Designing an antibody Fv against an Smr domain-containing protein

The target is an Smr domain-containing protein from Eubacteriales: MINRMDRVKRYGLDLSVDIHGMRAYAARCLLVQLLPLAARDRDAKVLIVIHGFHSGTVLRDMVRKELKSPFIKERRPGMTDGQTILVLNKKKQGPYL

The starting Fv, numbered sequentially along each chain, is: VH: EVQLVESGGGLVQPKGSLKLSCAASGFTFSDHSMNWVRQAPGKGLEWVARIMIKDDGYVTYYADSVKDRFTISRDDSQSMLYLQMNNLKTEDTAMYYCVRGDFDYWGQGTSVTVSS VL: DIQMTQSPASLSASVGETVTITCRASGNIGINFAWFQQKQGKSPQLLVYNIDKLADGVPSRFSGSGSGTQYSLKINSLQPEDFGSYYCQHPNPSSSTFGGGTKLEIK

The two are predicted to dock like this:
Amino acid sequence: MINRMDRVKRYGLDLSVDIHGMRAYAARCLLVQLLPLAARDRDAKVLIVIHGFHSGTVLRDMVRKELKSPFIKERRPGMTDGQTILVLNKKKQGPYL
Amino acid sequence: EVQLVESGGGLVQPKGSLKLSCAASGFTFSDHSMNWVRQAPGKGLEWVARIMIKDDGYVTYYADSVKDRFTISRDDSQSMLYLQMNNLKTEDTAMYYCVRGDFDYWGQGTSVTVSS
Amino acid sequence: DIQMTQSPASLSASVGETVTITCRASGNIGINFAWFQQKQGKSPQLLVYNIDKLADGVPSRFSGSGSGTQYSLKINSLQPEDFGSYYCQHPNPSSSTFGGGTKLEIK
Repeated sequence: MINRMDRVKRYGLDLSVDIHGMRAYAARCLLVQLLPLAARDRDAKVLIVIHGFHSGTVLRDMVRKELKSPFIKERRPGMTDGQTILVLNKKKQGPYL
Repeated sequence: EVQLVESGGGLVQPKGSLKLSCAASGFTFSDHSMNWVRQAPGKGLEWVARIMIKDDGYVTYYADSVKDRFTISRDDSQSMLYLQMNNLKTEDTAMYYCVRGDFDYWGQGTSVTVSS
Repeated sequence: DIQMTQSPASLSASVGETVTITCRASGNIGINFAWFQQKQGKSPQLLVYNIDKLADGVPSRFSGSGSGTQYSLKINSLQPEDFGSYYCQHPNPSSSTFGGGTKLEIK
């Protein structure tokens, strides 16, 4: 219900979203809405998901193991344990519109 | 309390080998990626290698300066991180730090000197 | 390959002053940016991660900022325990790059 696009930031060419402290349901809903928008972004090749780690693995496991989207080409471990890199599937942009 | 204790440093001749160890305690070691970072005397910090967790396939990464000479490994059952250093060069002389994946905890370091 | 250029290389300041240390990346690096403090004879300690997040136990007089290629660490109301070396870092899964360091000396 509440639009949390205020959690989305651009750092250089990368898009990032900070989902730490969110409930898993809300974080999943945000990511499902965000991924097609990120895939359309002219510059972004990845979406960096900041989920944290020190308070448990529920968000990390949701992002790394459970989340399904045609806009995810590949999942990579982040540059720290509290993040995950979603490589965007930009080849899907045409027909889905 | 998180602790990282390095060992295995020492004096070694060029082209020699040395194996460093890091004993981890106070956290679930298998949940964390791990790094080695080094610091030459009077110099800055240089990242050396990283090893990911089992769920990530234990993937390893190396700095170009050590690639094909150094091997990072881990033993999750014993909470140990290792660095096998082969074909050592004088420029490998440094303090070597064991570092947890978020760079939030560092050991005290073990000194490696490569000298004729 | 991203290079980190840190300035100044050394800095002298009095207790109570505000200082700023900068780090410039050779290309856009995104959110993966950190600052470390190393007191003489000690291991480095994490101060700031993800550009502006303070590590646990770090006093609020420290703050990080930046975007694109330019990043800063600000120390308000400098204390005697703040002298030492400071390093910026761009962590990367396949490599990590540290800046060359800034030595902060108390006048």

All structures and outcomes here are model predictions, and none has been checked by experiment.

Light-chain N28, in CDR-L1, has no stable contact with the target. What does N28Y do?

Result: The change is predicted to be harmful, and the starting design remains the incumbent. No reliable binding pose emerges, so contacts cannot explain why.

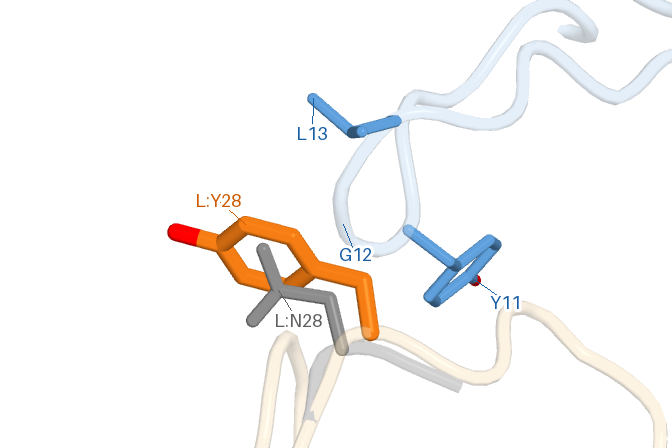
Light-chain N28Y is overlaid on the earlier pose near target Y11, G12 and L13, with the old side chain gray, the new one orange and target residues blue. Only one of the repeated predictions is pictured each time, with dashes for its possible hydrogen bonds; a bond that most other predictions lack is treated as absent in the text.

Light-chain N50, in CDR-L2, grazes target I50 and Q83. How does N50T fare?

Result: It underperforms in silico and is dropped. The model cannot place this candidate confidently; threonine may lack the reach of asparagine's amide.

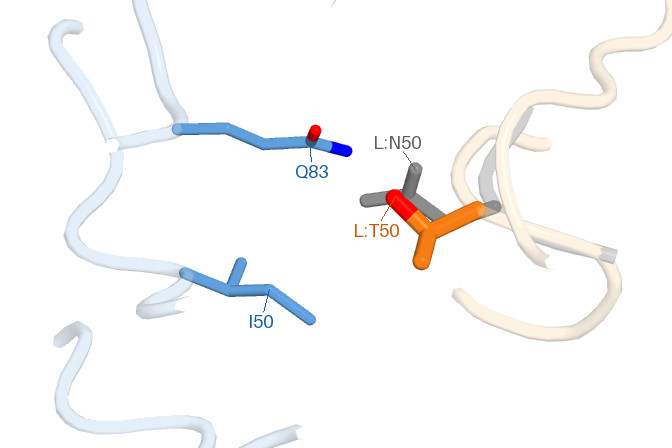
Light-chain N50T is shown with target I50 and Q83.

Heavy-chain H32 rests against target F53, light-chain I29 has no lasting contact, and light-chain P93 lies against target M79. What follows from heavy-chain H32F + light-chain I29N + light-chain P93G?

Result: The combination is expected to hurt and is discarded. Its pose is uncertain, and no single change can be blamed.

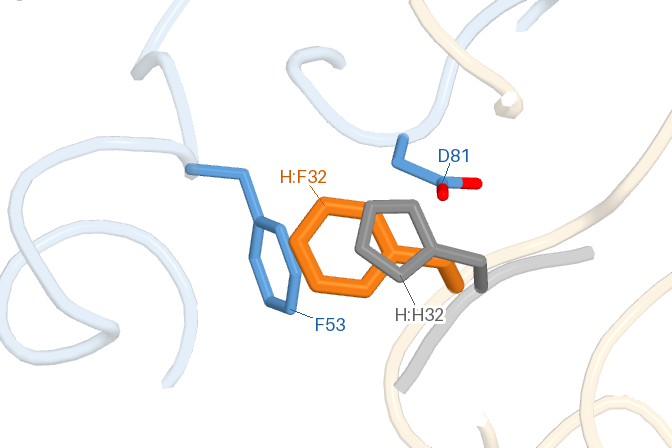
Heavy-chain H32F appears beside target F53 and D81.

Heavy-chain R100, in CDR-H3, only brushes target H54. Does R100M matter?

Result: It is predicted to be harmless, with no clear gain, so the incumbent stays. Methionine brushes H54 too, suggesting that the charge contributes little.

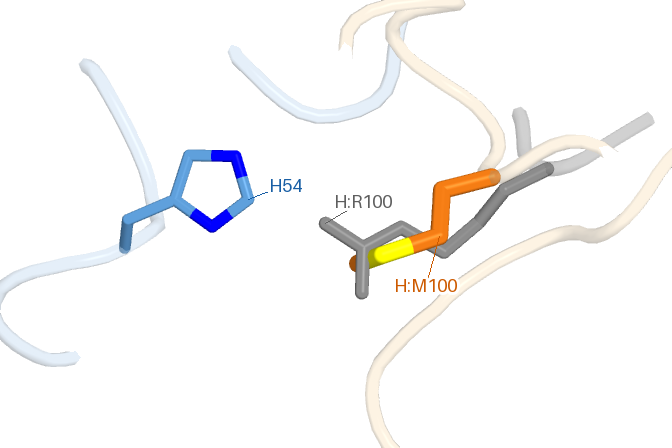
Heavy-chain R100M is shown with target H54.

Light-chain P93, in CDR-L3, contacts target M79. What happens with P93K alone?

Result: Predicted affinity increases, and this candidate becomes the incumbent. K93 keeps the M79 contact, hydrogen-bonds to the backbone of target P77 and forms a backbone-to-backbone hydrogen bond with M79. Heavy-chain D102 also settles against target T80. Proline has no backbone NH, so replacing it probably helps the two loops pair.

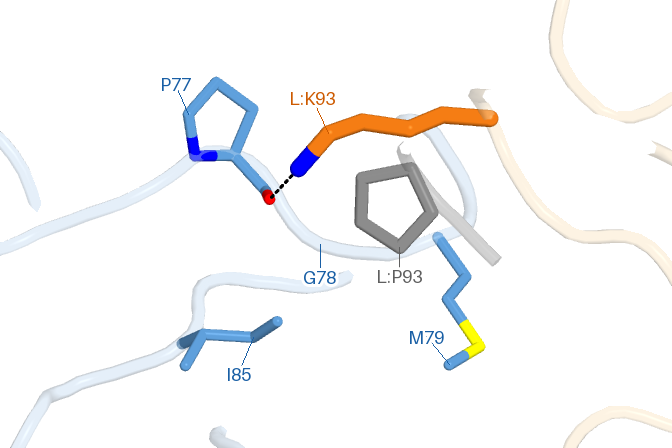
Light-chain P93K sits beside target P77, G78 and M79.

On the light chain, F33 makes no stable target contact, I51 skims target Y11 and N92 skims target M79. What does light-chain F33L + I51W + N92G do?

Result: The modelled interface improves greatly, and all three changes are carried forward. W51 lies against target K9 and Y11, while L33 stays out of contact and G92 still skims M79. Light-chain I31 gains target I48, and light-chain N50 now packs against target I50 and hydrogen-bonds to Q83. Tryptophan's broad ring plausibly covers this strand surface better, but its share of the gain is not isolated.

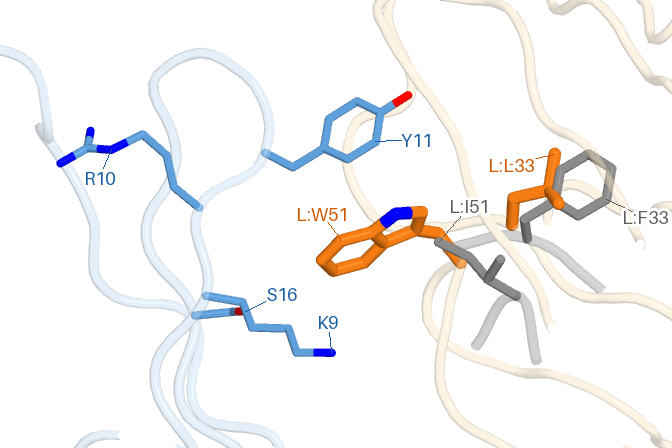
Light-chain I51W and F33L are shown with target K9, R10, Y11 and S16.

Heavy-chain G101, in CDR-H3, lightly touches target D81. What is the effect of G101D?

Result: Predicted affinity decreases, and the incumbent stands. D101 reaches target F53, but heavy-chain S33 loses its backbone hydrogen bond to D81 and heavy-chain D102 leaves target T80. An added acidic side chain may crowd or repel the D81 loop.

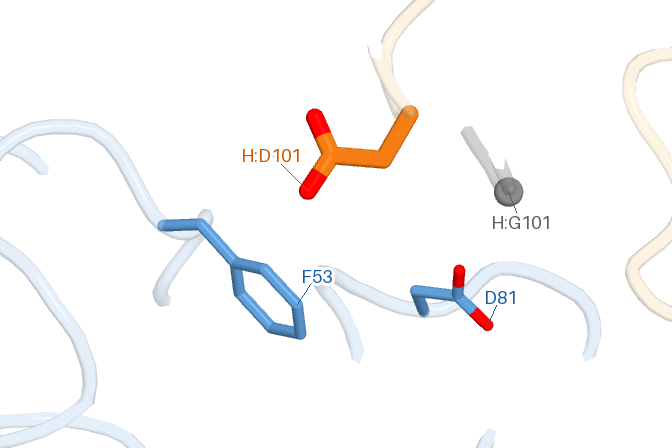
Heavy-chain G101D is drawn with target F53 and D81.

Light-chain N32, in CDR-L1, packs against target M79 and hydrogen-bonds to Q83. How does N32S compare?

Result: This change is expected to hurt and is not kept. Serine only grazes M79 and loses the Q83 bond, probably because it is too short.

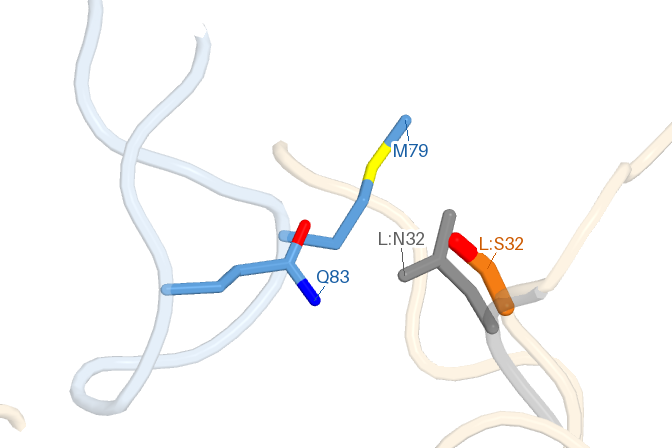
Light-chain N32S is shown with target M79 and Q83.

Light-chain D56, in CDR-L2, has a marginal contact with target H54. What does D56N do?

Result: Predicted affinity is about the same, and the incumbent is retained. N56 has no stable contact, while heavy-chain D31 picks up target F53. The position seems peripheral.

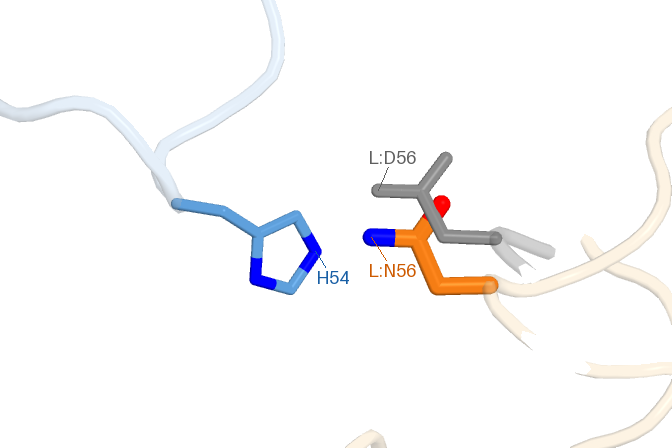
Light-chain D56N appears near target H54.

Heavy-chain H32, in CDR-H1, leans on target F53. How does H32N perform?

Result: The change is predicted to be harmless but is not adopted. Asparagine still contacts F53, so a ring seems unnecessary. Heavy-chain R100 and D104 gain hydrogen bonds to target H54 without a net benefit.

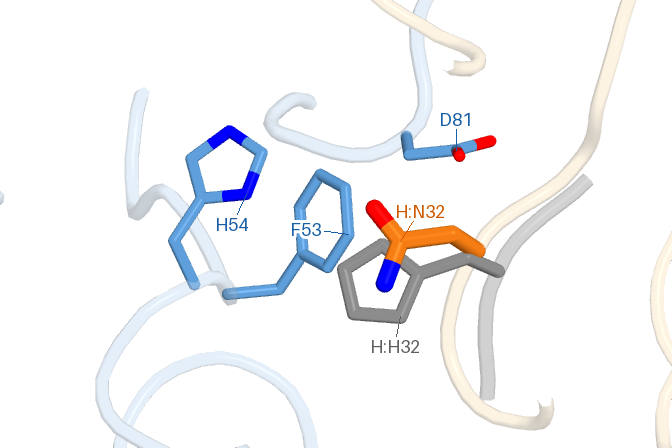
Heavy-chain H32N is shown with target F53, H54 and D81.

Heavy-chain D102, in CDR-H3, contacts target F53, T80 and D81 and hydrogen-bonds to the backbone of D81 and G82, with its negative charge close to D81's. What does D102K do?

Result: The candidate underperforms in silico and is set aside. Lysine touches F53, D81 and G82, but loses the backbone hydrogen bonds and forms no salt bridge. Aspartate's ability to accept those bonds apparently outweighs the repulsion.

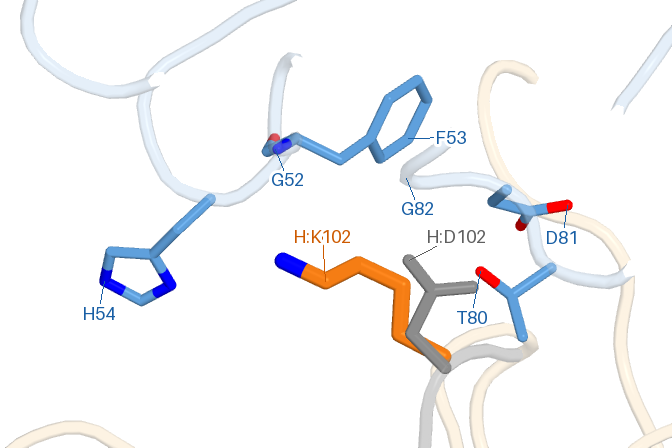
Heavy-chain D102K is drawn with target F53, T80, D81 and G82.

Light-chain K53, in CDR-L2, lies against target D18 and I50, forms a salt bridge with D18 and sits near the positive target K9. What comes of K53I?

Result: It outperforms the incumbent in silico and replaces it. Isoleucine keeps the packing against D18 and I50. Nonpolar contact and relief from repulsion by K9 probably more than repay the lost salt bridge.

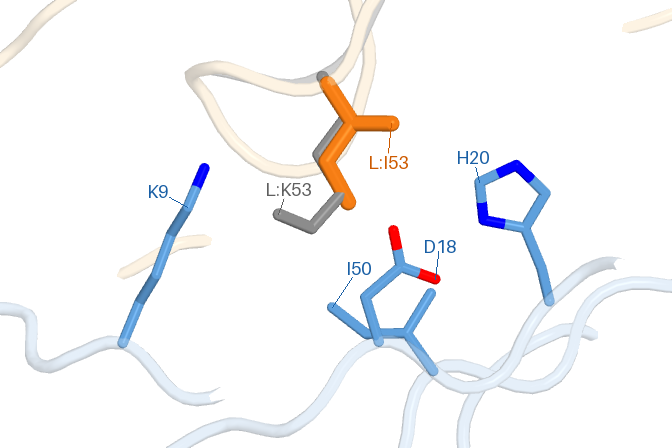
Light-chain K53I is shown with target K9, D18, H20 and I50.

Light-chain G30, in CDR-L1, just reaches target Y11. What happens with G30L?

Result: The modelled interface deteriorates sharply, and the change is rejected. L30 packs against Y11 and bonds to it through the backbone, and the heavy chain gains contacts. However, light-chain W51 and D52 lose target K9, and light-chain S67 loses its backbone bond to Y11. A side chain here may push neighbouring loops out of place.

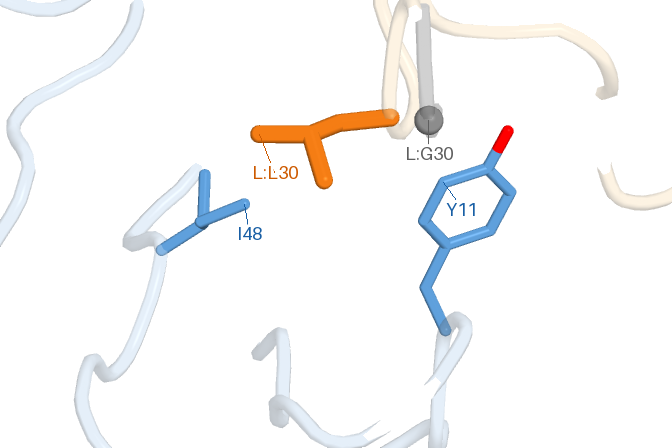
Light-chain G30L appears beside target Y11 and I48.

Light-chain N50 now rests on target I50 and hydrogen-bonds to Q83. How does N50L fare?

Result: Predicted affinity decreases steeply, so asparagine stays. Leucine keeps the I50 contact, but its side chain cannot bond to Q83. Light-chain H90 gains target M79, while heavy-chain D102 loses packing against T80 and D81 and heavy-chain D31 loses its backbone bond to target R60. Together with the threonine result, this suggests that the amide matters.

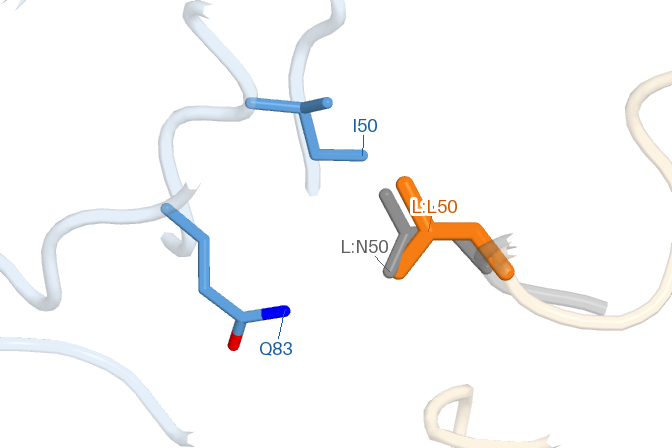
Light-chain N50L is shown with target I50 and Q83.

Light-chain I53 packs against target D18 and I50. What does I53N do?

Result: It is predicted to be harmful, and isoleucine is retained. Asparagine only brushes target K9, D18 and I50, and the bond between heavy-chain D31 and target R60 disappears. Being uncharged is apparently not enough; nonpolar bulk seems to count too.

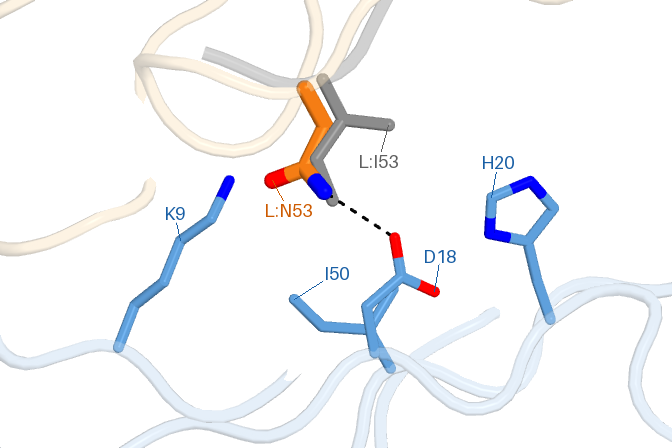
Light-chain I53N is drawn with target K9, D18, H20 and I50.

On the light chain, N32 engages target M79 and Q83, W51 covers target K9 and Y11, and P91 contacts target T80. What follows from light-chain N32A + W51Q + P91L?

Result: The candidate underperforms by a wide margin in silico and is discarded. The pose shifts: A32 meets Y11 instead, Q51 has no stable contact, and L91 touches M79 and T80 with a backbone bond to Y11. CDR-H2 gains salt bridges to target R64 and K65, but light-chain I31 loses target I48 and light-chain D52 loses K9. Giving up both the Q83 bond and the tryptophan probably contributes, though the effects cannot be separated.

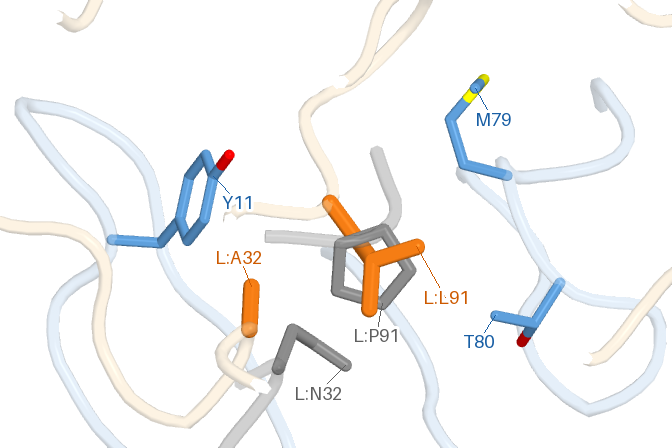
Light-chain P91L and N32A are shown with target Y11, M79 and T80, with the old binder overlaid on the new pose.

Heavy-chain S33, in CDR-H1, hydrogen-bonds to target D81 through both backbone and side chain. How does S33N compare?

Result: The modelled interface deteriorates, and serine stays. Asparagine contacts D81 and still hydrogen-bonds to it, but the backbone bond is gone. The larger residue may hold D81 too far away.

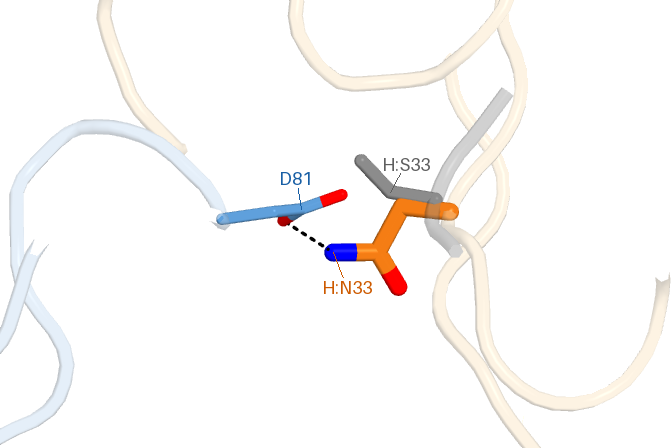
Heavy-chain S33N appears beside target D81.

Light-chain G30 makes only glancing contact with target Y11. What is the effect of G30N?

Result: It is expected to hurt, and the incumbent holds. N30 grazes target Y11, D14 and I48, while light-chain W51 loses target K9, as it does with leucine. Glycine's small size or backbone freedom probably matters here.

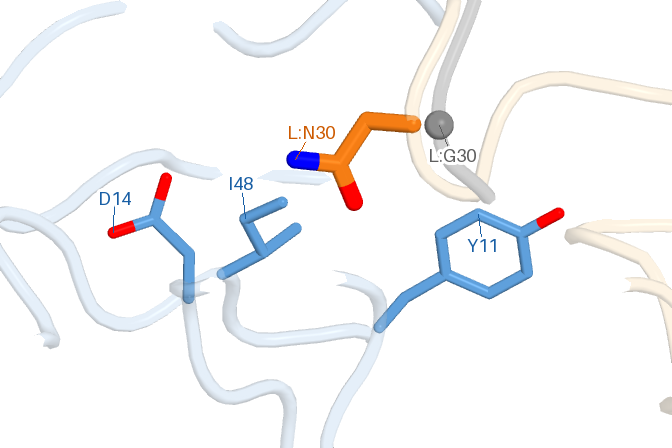
Light-chain G30N is shown with target Y11, D14 and I48.

The best design carries light-chain F33L + I51W + K53I + N92G + P93K and an unchanged heavy chain. It far outperforms the start in silico, with a confidently modelled interface, although the contacts first seen for light-chain K93 are not among its firm ones.

Its sequence is: VH: EVQLVESGGGLVQPKGSLKLSCAASGFTFSDHSMNWVRQAPGKGLEWVARIMIKDDGYVTYYADSVKDRFTISRDDSQSMLYLQMNNLKTEDTAMYYCVRGDFDYWGQGTSVTVSS VL: DIQMTQSPASLSASVGETVTITCRASGNIGINLAWFQQKQGKSPQLLVYNWDILADGVPSRFSGSGSGTQYSLKINSLQPEDFGSYYCQHPGKSSSTFGGGTKLEIK

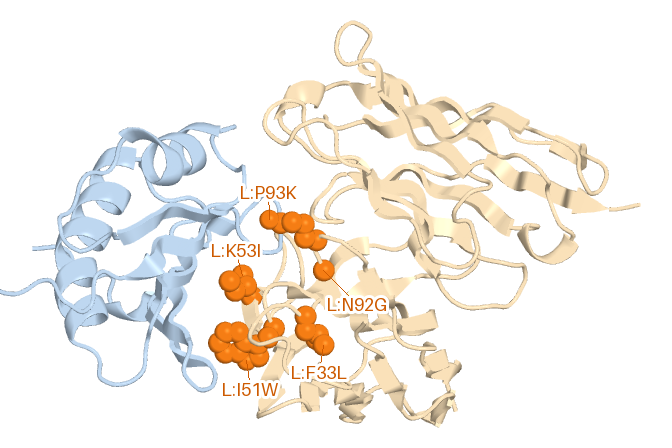
The whole final complex is shown with the target pale blue, the binder pale orange and side chains that differ from the start as orange spheres.

On the target's strands, the predictions favor aromatic and nonpolar cover: light-chain W51 against K9 and Y11, I31 against Y11, I48 and I50, and I53 against D18 and I50. Light-chain D52 adds a salt bridge to K9, and framework residues S67, G68 and Y71 hydrogen-bond to Y11.

Around target M79 to Q83, they favor compact hydrogen-bonding residues: light-chain N32 and N50 for Q83, heavy-chain S33 for D81, and heavy-chain D102 for the backbone of D81 and G82. Lysine is preferred to proline at light-chain 93, while heavy-chain 32 and 100 and light-chain 56 tolerate some variation.

The predictions argue against replacing glycine at light-chain 30, adding an acid at heavy-chain 101, reversing the charge at heavy-chain 102, or trading established hydrogen bonds for extra packing.